Side-chain replacements in a nanobody against a Limnobacter DUF302 protein

The target is a DUF302 domain-containing protein from an unclassified Limnobacter. Its sequence is: MNASYIDEMVSKSLAGERSVYVGHVPDPECYVQSIRQSFLNKRIEPALRTVIIEPHIVRLVDLPTGTHMVYFVTEDDPLSVFYDPSSESFGAAWGPDEITGQYVDLGFRSDDVLAMAAA

The binder is a 115-residue nanobody, which starts as: EVQLVESGGGLVQAGESLRLSCAASGSISSIYLMGWYRQPPGKQREGVAAINSDGHTIYAESVKGRFAISKANAKNTVYLQMNSLRPEDTAVYYCKVYTRRGLYWGQGTQVTVSS

Backbone model:
Amino acid sequence: MNASYIDEMVSKSLAGERSVYVGHVPDPECYVQSIRQSFLNKRIEPALRTVIIEPHIVRLVDLPTGTHMVYFVTEDDPLSVFYDPSSESFGAAWGPDEITGQYVDLGFRSDDVLAMAAA
Amino acid sequence: EVQLVESGGGLVQAGESLRLSCAASGSISSIYLMGWYRQPPGKQREGVAAINSDGHTIYAESVKGRFAISKANAKNTVYLQMNSLRPEDTAVYYCKVYTRRGLYWGQGTQVTVSS
């Protein structure tokens, strides 16, 4: 898995059908375009990072957790979008924690990168 | 510190609807994201839906089109409208809040969907 491949997956997802769930907004097309622009402003070269799977914890430290590595495709505080090669889809991470520097996998996946960027 | 109070769970028939509520209090100005997670019987907790301070939403694929997350900023309350419920939606539903300094969970509310 290399950065060029992940960039291609991002570009294909951006060009594909939207599955962004807009809810109850006055102008759904404008809402989706604002998410697209925000994503593009935050887009980075894919960066491999560790994320924590911890649906039960109150704090990021001191609990037994699963971890896995994913490729961040945006960089933002406190929410970033990543590509997960194990599911071949996009997810979202909370972080970095101000104290530990850790990222938490929110546990959502989609083929539509903008559905994750809506976070 | 953030305190969370969840409500709205119960027993319903498949195809019916429920609305969950989660009211946040305490240091609420630091909240970036509020969301719902669920733990089905004998399974790991999984993400359902989340909403950020700008009103942007994220959903699990299994609930898209059936569930809707929303918030009332004046009440610091997040809602989960659950329509077209299925037996596989049976779980304890937890509210979760993401702040700059930590993650907080509610106590959980049981949702049971009978066939």
């Amino acid at each position: 898995m290399n950065a060029s491949y992940i960039d291609e997956m991002v570009s294909k997802s951006l060009a594909g059908e939207r599955s962004v769930y807009v809810g109850h907004v006055p102008d759904p097309e404008c809402y989706v375009q604002s998410i697209r622009q925000s994503f593009l402003n935050k887009r980075i070269e894919p960066a491999l990072r560790t994320v924590i799977i911890e649906p039960h914890i109150v704090r990021l430290v001191d609990l037994p957790t699963g971890t896995h590595m994913v490729y961040f495709v945006t960089e933002d505080d406190p929410l970033s979008v990543f590509y997960d090669p194990s599911s071949e889809s996009f997810g979202a991470a909370w972080g970095p924690d101000e104290i530990t520097g850790q990222y938490v996998d929110l546990g959502f996946r989609s083929d539509d990168v903008l559905a994750m960027a809506a976070a | 510190e953030v305190q969370l109070v969840e409500s709205g769970g119960g027993l319903v028939q498949a195809g019916e609807s429920l609305r969950l509520s989660c009211a946040a209090s305490g240091s609420i100005s630091s909240i970036y994201l509020m969301g719902w997670y669920r733990q089905p019987p004998g399974k790991q907790r999984e993400g359902v839906a989340a909403i950020n301070s700008d009103g942007h939403t994220i959903y699990a694929e299994s609930v898209k089109g059936r569930f809707a997350i929303s918030k009332a900023n004046a009440k610091n309350t997040v809602y989960l409208q659950m329509n077209s419920l299925r037996p596989e939606d049976t779980a304890v539903y937890y509210c979760k809040v993401y702040t700059r300094r930590g993650l907080y969970w509610g106590q959980g509310t049981q949702v049971t969907v009978s066939s």

The site is built mostly from loops, with a few strand and helix residues. The target offers a hydrophobic surface made of Pro78, Leu79, Trp94, Val104, Leu106 and Phe108, along with the acidic Asp77 and Glu98 and a C-terminal stretch ending at Ala119. Numbering runs sequentially along each chain and follows no antibody scheme. All structures and outcomes here are computed, and none has been checked by experiment.

In the starting model, the binder's CDR1 sets Tyr32 against target Pro78 and Leu33 against target Leu106, while CDR2 covers target Phe108 and the C-terminus. From CDR3, Tyr98 and Leu103 both meet target Trp94, and Arg100 and Arg101 reach the acidic patch. Framework residues add hydrogen bonds. Every replacement below is in the binder, and each variant is made from, and compared with, the best design so far.

1. Ile28→Thr/His56→Gly gives a better predicted binder and becomes the best design so far. Position 28 has no steady contact with either side chain. Binder His56 lay against target Tyr31 and Ala118, whereas glycine only grazes target Ala118 and Ala119, and binder Glu61 loses its hydrogen bond to target Ser110. These losses do not explain the gain, and neither replacement can be credited alone.

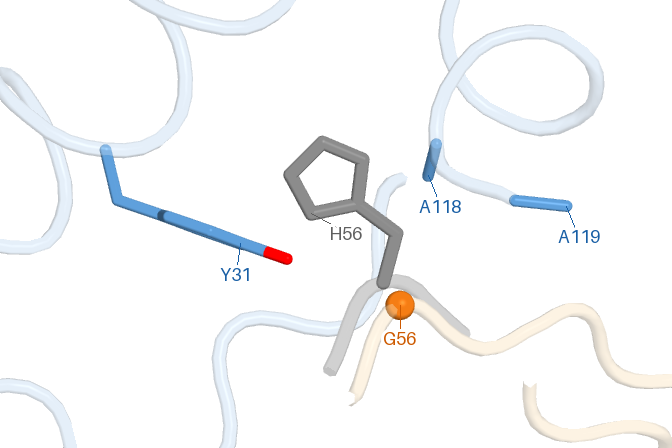
His56→Gly near target Tyr31, Ala118 and Ala119, with the old side chain in gray, the new residue in orange and target residues in blue. Here and below, any dashes link polar atoms that lie close in one sampled model; only those that persist from model to model count as bonds in the text.

2. Tyr32→Met/Ile58→Gln is expected to hurt, and is dropped. Binder Tyr32 rested on target Pro78 and Trp94, hydrogen bonding to the latter, and binder Ile58 covered target Phe108 and Ala119. The variant cannot be placed reliably, so its contacts are unknown. A polar amide may suit that hydrophobic patch poorly, but either replacement could be responsible.

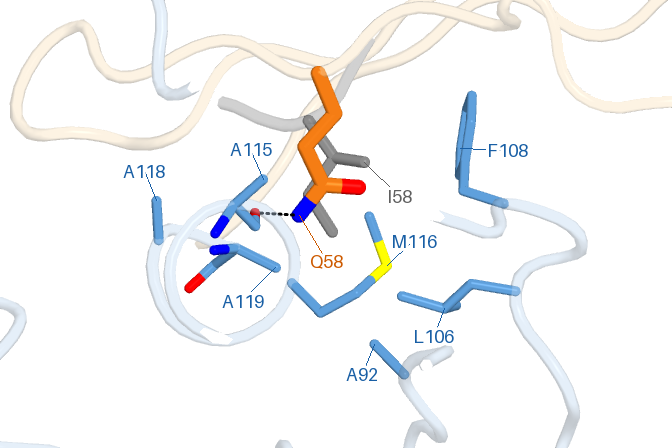
Ile58→Gln among target residues including Phe108, Met116 and Ala119.

3. With Tyr98→Arg, the nanobody is much less likely to bind, by the model. The tyrosine ring lay against target Trp94 and Leu106, and with arginine no dependable binding geometry emerges. The likely cause is that a flexible, charged side chain substitutes badly for a ring on this nonpolar surface. Tyrosine stays.

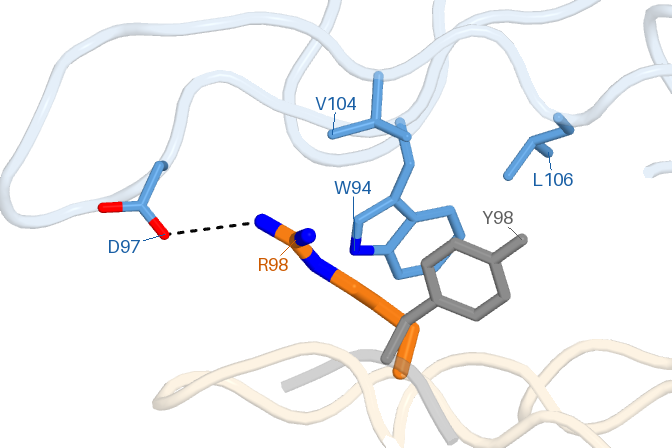
Tyr98→Arg with target Trp94, Asp97, Val104 and Leu106.

4. Thr28→Ile/Tyr98→Phe/Arg101→Lys is computed to be unfavorable and is set aside. Binder position 28 still makes no steady contact, and phenylalanine keeps the ring contacts with target Trp94 and Leu106. Lysine gives up the arginine's faint contact with target Asp97 and Glu98. Such small differences do not reveal which replacement carries the cost.

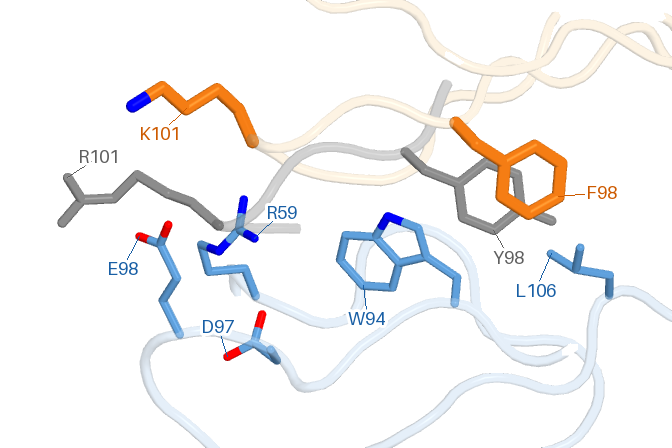
Tyr98→Phe and Arg101→Lys near target Trp94, Asp97, Glu98 and Leu106.

5. Tyr32→Met/Ala50→Trp/Arg100→Ile makes a far poorer predicted binder and is discarded. Previously, binder Tyr32 met target Pro78 and Trp94, Ala50 sat on target Phe108, and Arg100 formed a salt bridge with target Asp77 and a main-chain hydrogen bond with target Glu98. The new complex is too uncertain to read. Isoleucine cannot form the salt bridge, and tryptophan may crowd a space that fits a methyl group.

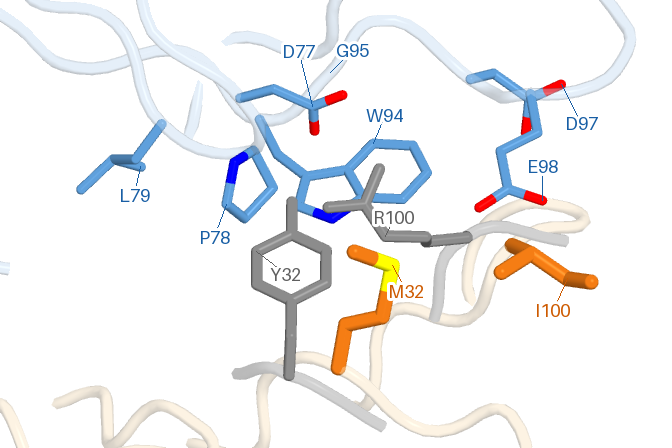
Arg100→Ile and Tyr32→Met beside target Asp77, Pro78, Trp94 and Glu98.

6. Leu33→Ala/Arg100→Tyr is expected to hurt badly, so neither is kept. Binder Leu33 touched target Leu106, and binder Arg100 paired with target Asp77, but the variant finds no convincing position on the target. Shortening a hydrophobic side chain and removing a charge plausibly weakens two parts of the modelled interface at once.

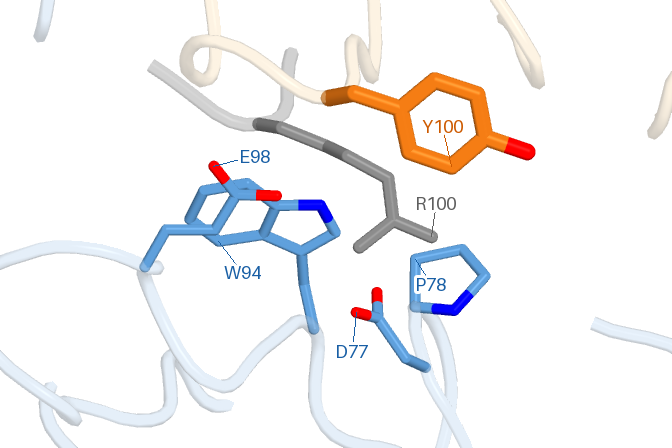
Arg100→Tyr with target Asp77, Pro78, Trp94 and Glu98.

7. For Tyr98→Leu/Thr99→Tyr/Arg100→Tyr, the computed effect is strongly unfavorable. This stretch of CDR3 supplied a ring against target Trp94 and Leu106, a backbone hydrogen bond from binder Thr99 to target Trp94, and the salt bridge to target Asp77. With three neighbors changed and no trustworthy placement, the blame cannot be divided. The loop stays as it was.

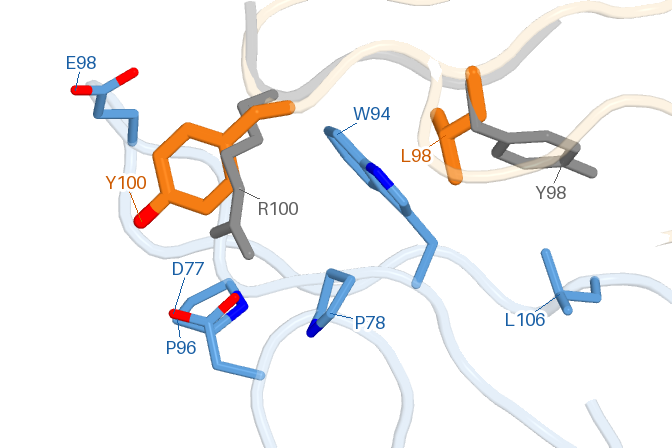
Arg100→Tyr and Tyr98→Leu, laid onto the earlier design's pose, near target Asp77, Trp94, Glu98 and Leu106.

8. Tyr32→Thr is expected to help, and it is carried forward. Threonine no longer lies against target Trp94 as the ring did, but it still hydrogen bonds to that residue and still touches target Pro78. Elsewhere, binder Ile58 gains contact with target Met116, and binder Lys96 with target Glu54. Perhaps the smaller side chain does the same local job while letting the rest of the surface settle.

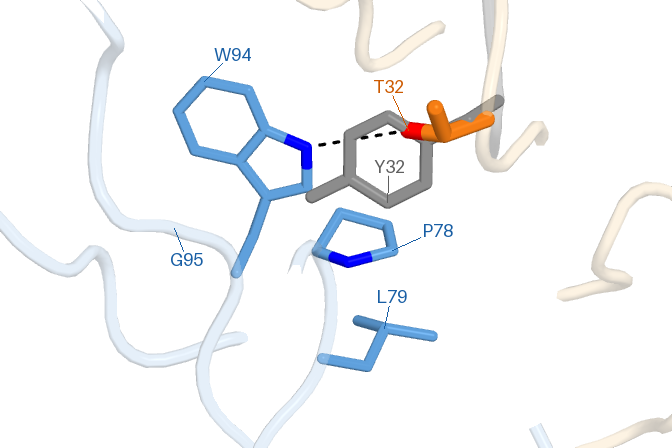
Tyr32→Thr with target Pro78, Leu79, Trp94 and Gly95.

9. Asn52→Ser/Ser53→Asn/Thr99→Ser is more likely to bind, by the model, and all three join the best design so far. Binder Asn52 touched target Ala119 and hydrogen bonded to its backbone, while serine only brushes target Leu79 and Ala119. Binder position 53 remains without a steady partner, and position 99 skims target Trp94 before and after. The contacts offer no clear reason for the improvement.

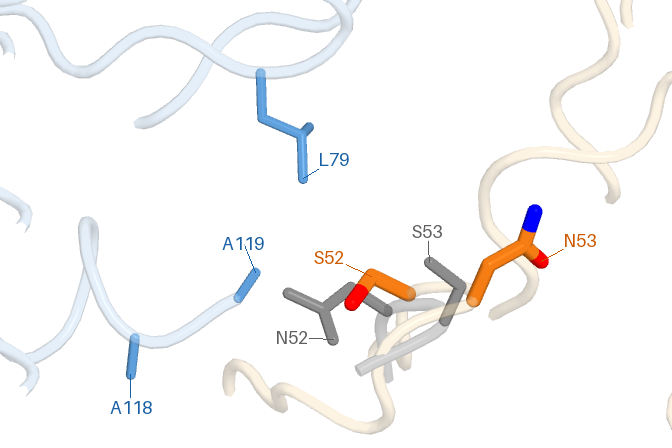
Asn52→Ser and Ser53→Asn near target Leu79, Ala118 and Ala119.

10. Thr32→Tyr yields a poorer predicted binder, so threonine stays. The restored ring touches target Pro78 but here lacks the hydrogen bond to target Trp94. Tyrosine also came second to threonine in variant 8, where both made that bond, so its bulk may matter more than the bond alone.

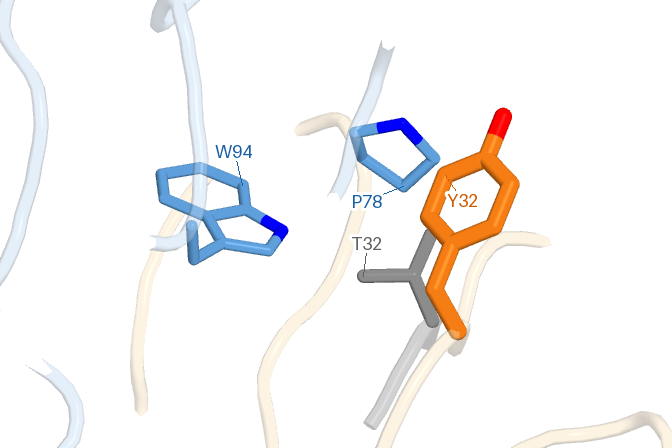
Thr32→Tyr beside target Pro78 and Trp94.

11. Lys96→Val/Arg100→Val is computed to be very unfavorable and is not retained. Binder Lys96 only grazed target Pro55, and valine there has no steady partner. At position 100, valine touches target Glu98 but cannot reproduce the arginine's salt bridges to target Asp77 and Glu98. The nanobody also shifts, and its Leu103 comes away from target Trp94 and Val104, so the cost probably extends beyond the lost charge pairs.

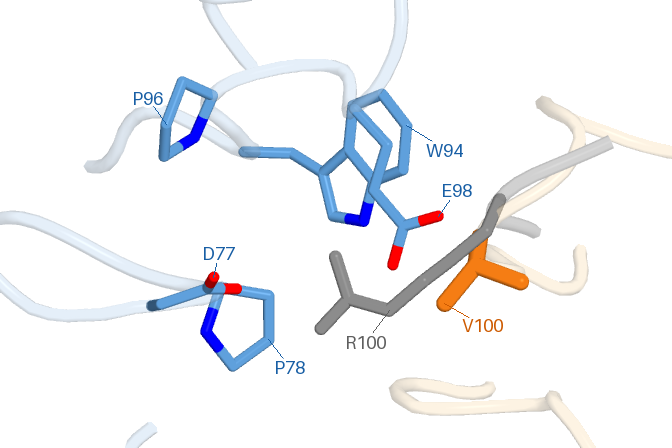
Arg100→Val near target Asp77, Trp94 and Glu98.

12. Ser52→Arg/Arg100→Leu leaves the nanobody far less likely to bind, by the model, and is dropped. Binder Arg52 looks productive: where serine made only glancing contact, it lies on target Leu79, Ala118 and Ala119 and hydrogen bonds to the backbone of target Ala117 and Ala118. However, binder Leu100 forfeits the salt bridges and merely skims target Trp94 and Glu98, and binder Glu61 loses its bond to target Ser110. The added contacts evidently do not compensate.

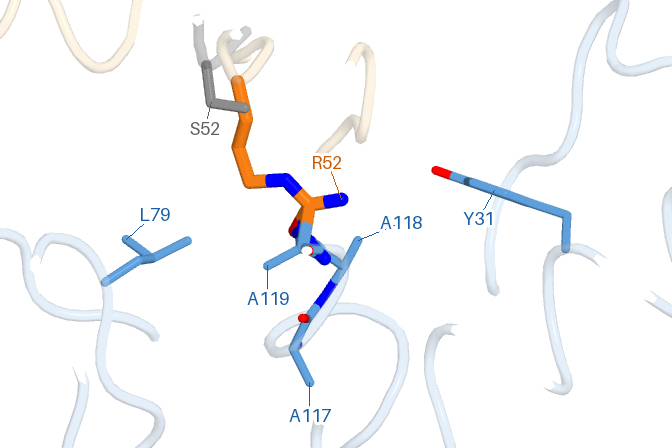
Ser52→Arg with target Tyr31, Leu79, Ala117, Ala118 and Ala119.

13. Ser52→Arg on its own is expected to hurt. The arginine again rests on target Leu79, but now lies near target Lys42 and makes no hydrogen bonds to the C-terminal backbone. Repulsion between the positive charges, or simply the added bulk, may outweigh a new contact between binder Lys64 and target Ser19. Serine is kept.

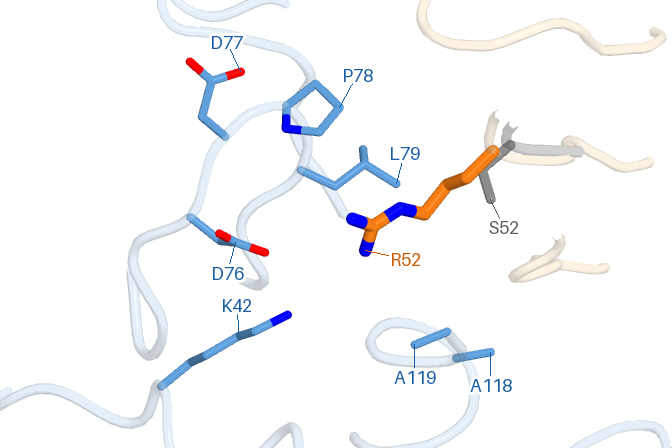
Ser52→Arg among target residues including Lys42, Leu79 and Ala119.

14. Leu103→Asp produces a much poorer predicted binder, and leucine remains. The leucine nestled against target Leu60, Trp94 and Val104. Aspartate loses those contacts and brings a negative charge close to target Glu54, while binder Lys64 loses a hydrogen bond to target Ser19. Lost hydrophobic burial and charge repulsion probably both contribute.

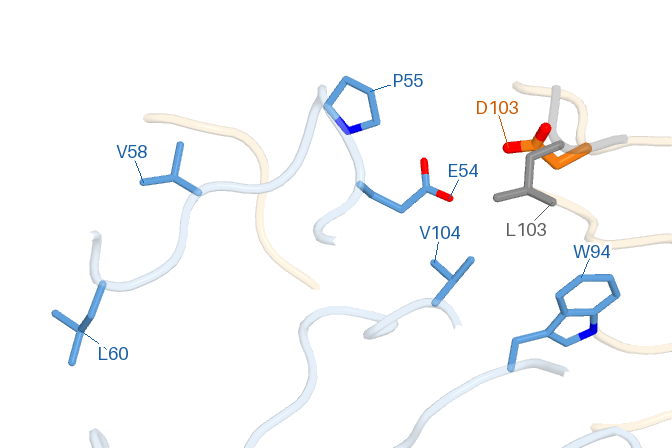
Leu103→Asp near target Glu54, Leu60, Trp94 and Val104.

15. Ser30→Asp/Thr32→Tyr/Ser52→Asn is computed to be unfavorable and goes no further. Binder position 30 has no steady contact either way. Binder Asn52 hydrogen bonds to the backbone of target Ala118 and Ala119, and binder Tyr37 gains contact with target Phe108. Against that, position 32 loses its bond to target Trp94, and binder Leu33 leaves target Leu79. Given variant 10, the tyrosine could be enough to explain the result.

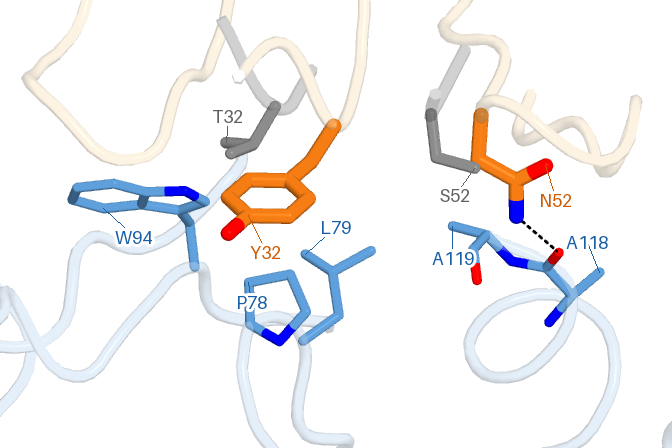
Thr32→Tyr and Ser52→Asn with target Pro78, Leu79, Trp94, Ala118 and Ala119.

16. With Arg100→Leu alone, the design is less likely to bind, by the model, so arginine stays. Salt bridges to target Asp77 and Glu98 give way to light contact with target Trp94, Asp97 and Glu98, which suggests that the positive charge is useful here. The penalty is smaller than in variant 12, consistent with both replacements there having a cost.

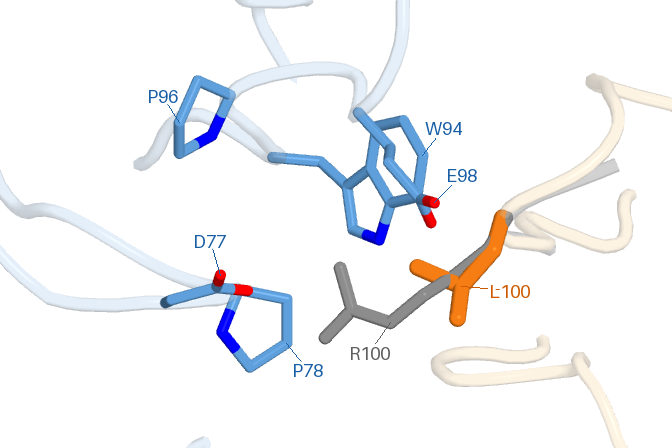
Arg100→Leu beside target Asp77, Trp94 and Glu98.

17. Thr32→Tyr/Tyr98→Phe/Ser99→Thr is expected to hurt considerably and is not adopted. Binder Tyr32 leans on target Trp94, without the threonine's hydrogen bond or its contact with target Pro78. Binder Phe98 still meets target Trp94 and Leu106, position 99 stays marginal, and binder Glu61 loses its bond to target Ser110. Both variants containing Phe98 fare worse, but neither isolates the missing hydroxyl.

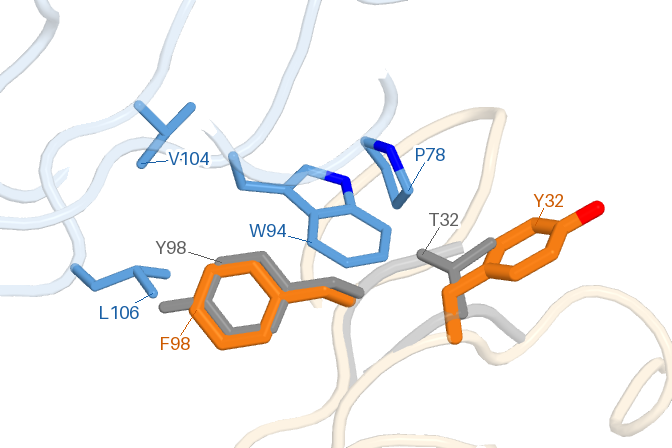
Tyr98→Phe and Thr32→Tyr with target Pro78, Trp94, Val104 and Leu106.

The best design overall is variant 9, which carries Ile28→Thr/Tyr32→Thr/Asn52→Ser/Ser53→Asn/His56→Gly/Thr99→Ser. It is a far better predicted binder than the starting nanobody, and its interface is modelled with confidence. Its sequence is: EVQLVESGGGLVQAGESLRLSCAASGSTSSITLMGWYRQPPGKQREGVAAISNDGGTIYAESVKGRFAISKANAKNTVYLQMNSLRPEDTAVYYCKVYSRRGLYWGQGTQVTVSS

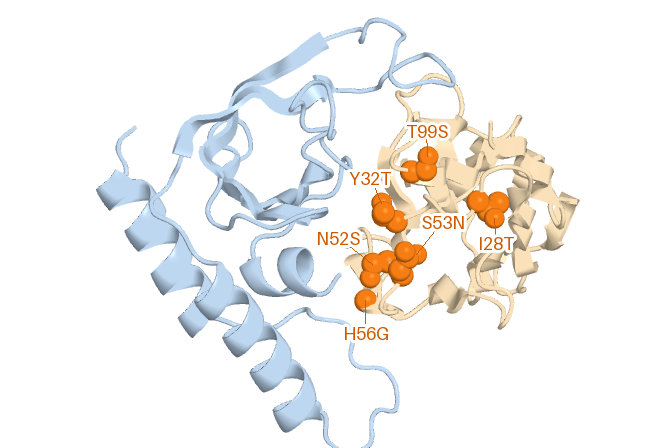
The whole final complex, with the target in pale blue, the binder in pale orange and the side chains that differ from the start as orange spheres.

Against this target, the predictions favor a binder that covers the hydrophobic surface around target Trp94 and Leu106 and answers the neighboring acids with a positive charge. In CDR3, that means tyrosine at 98 on those two residues, leucine at 103 against target Leu60, Trp94 and Val104, and arginine at 100 pairing with target Asp77 and Glu98. In CDR1, they prefer a compact threonine to tyrosine at 32, where it touches target Pro78 and hydrogen bonds to target Trp94. Single replacements support each of these choices.

Binder Leu33, Ala50 and Ile58 extend the nonpolar contact over target Leu79, Leu106, Phe108 and the C-terminus, though they change only in combination with other positions. Binder Tyr59 rests on target Tyr21, and the framework's Tyr37, Glu61, Lys64 and Trp105 supply hydrogen bonds. Small residues at binder positions 52 and 56 accompany gains, without being shown to cause them.

The predictions disfavor arginine at binder position 98 or aspartate at 103, both facing hydrophobic surface, as well as an uncharged hydrophobic residue at 100 and arginine at 52. Extra contacts at one position are a poor guide by themselves, since a variant can gain them and still be a poorer predicted binder.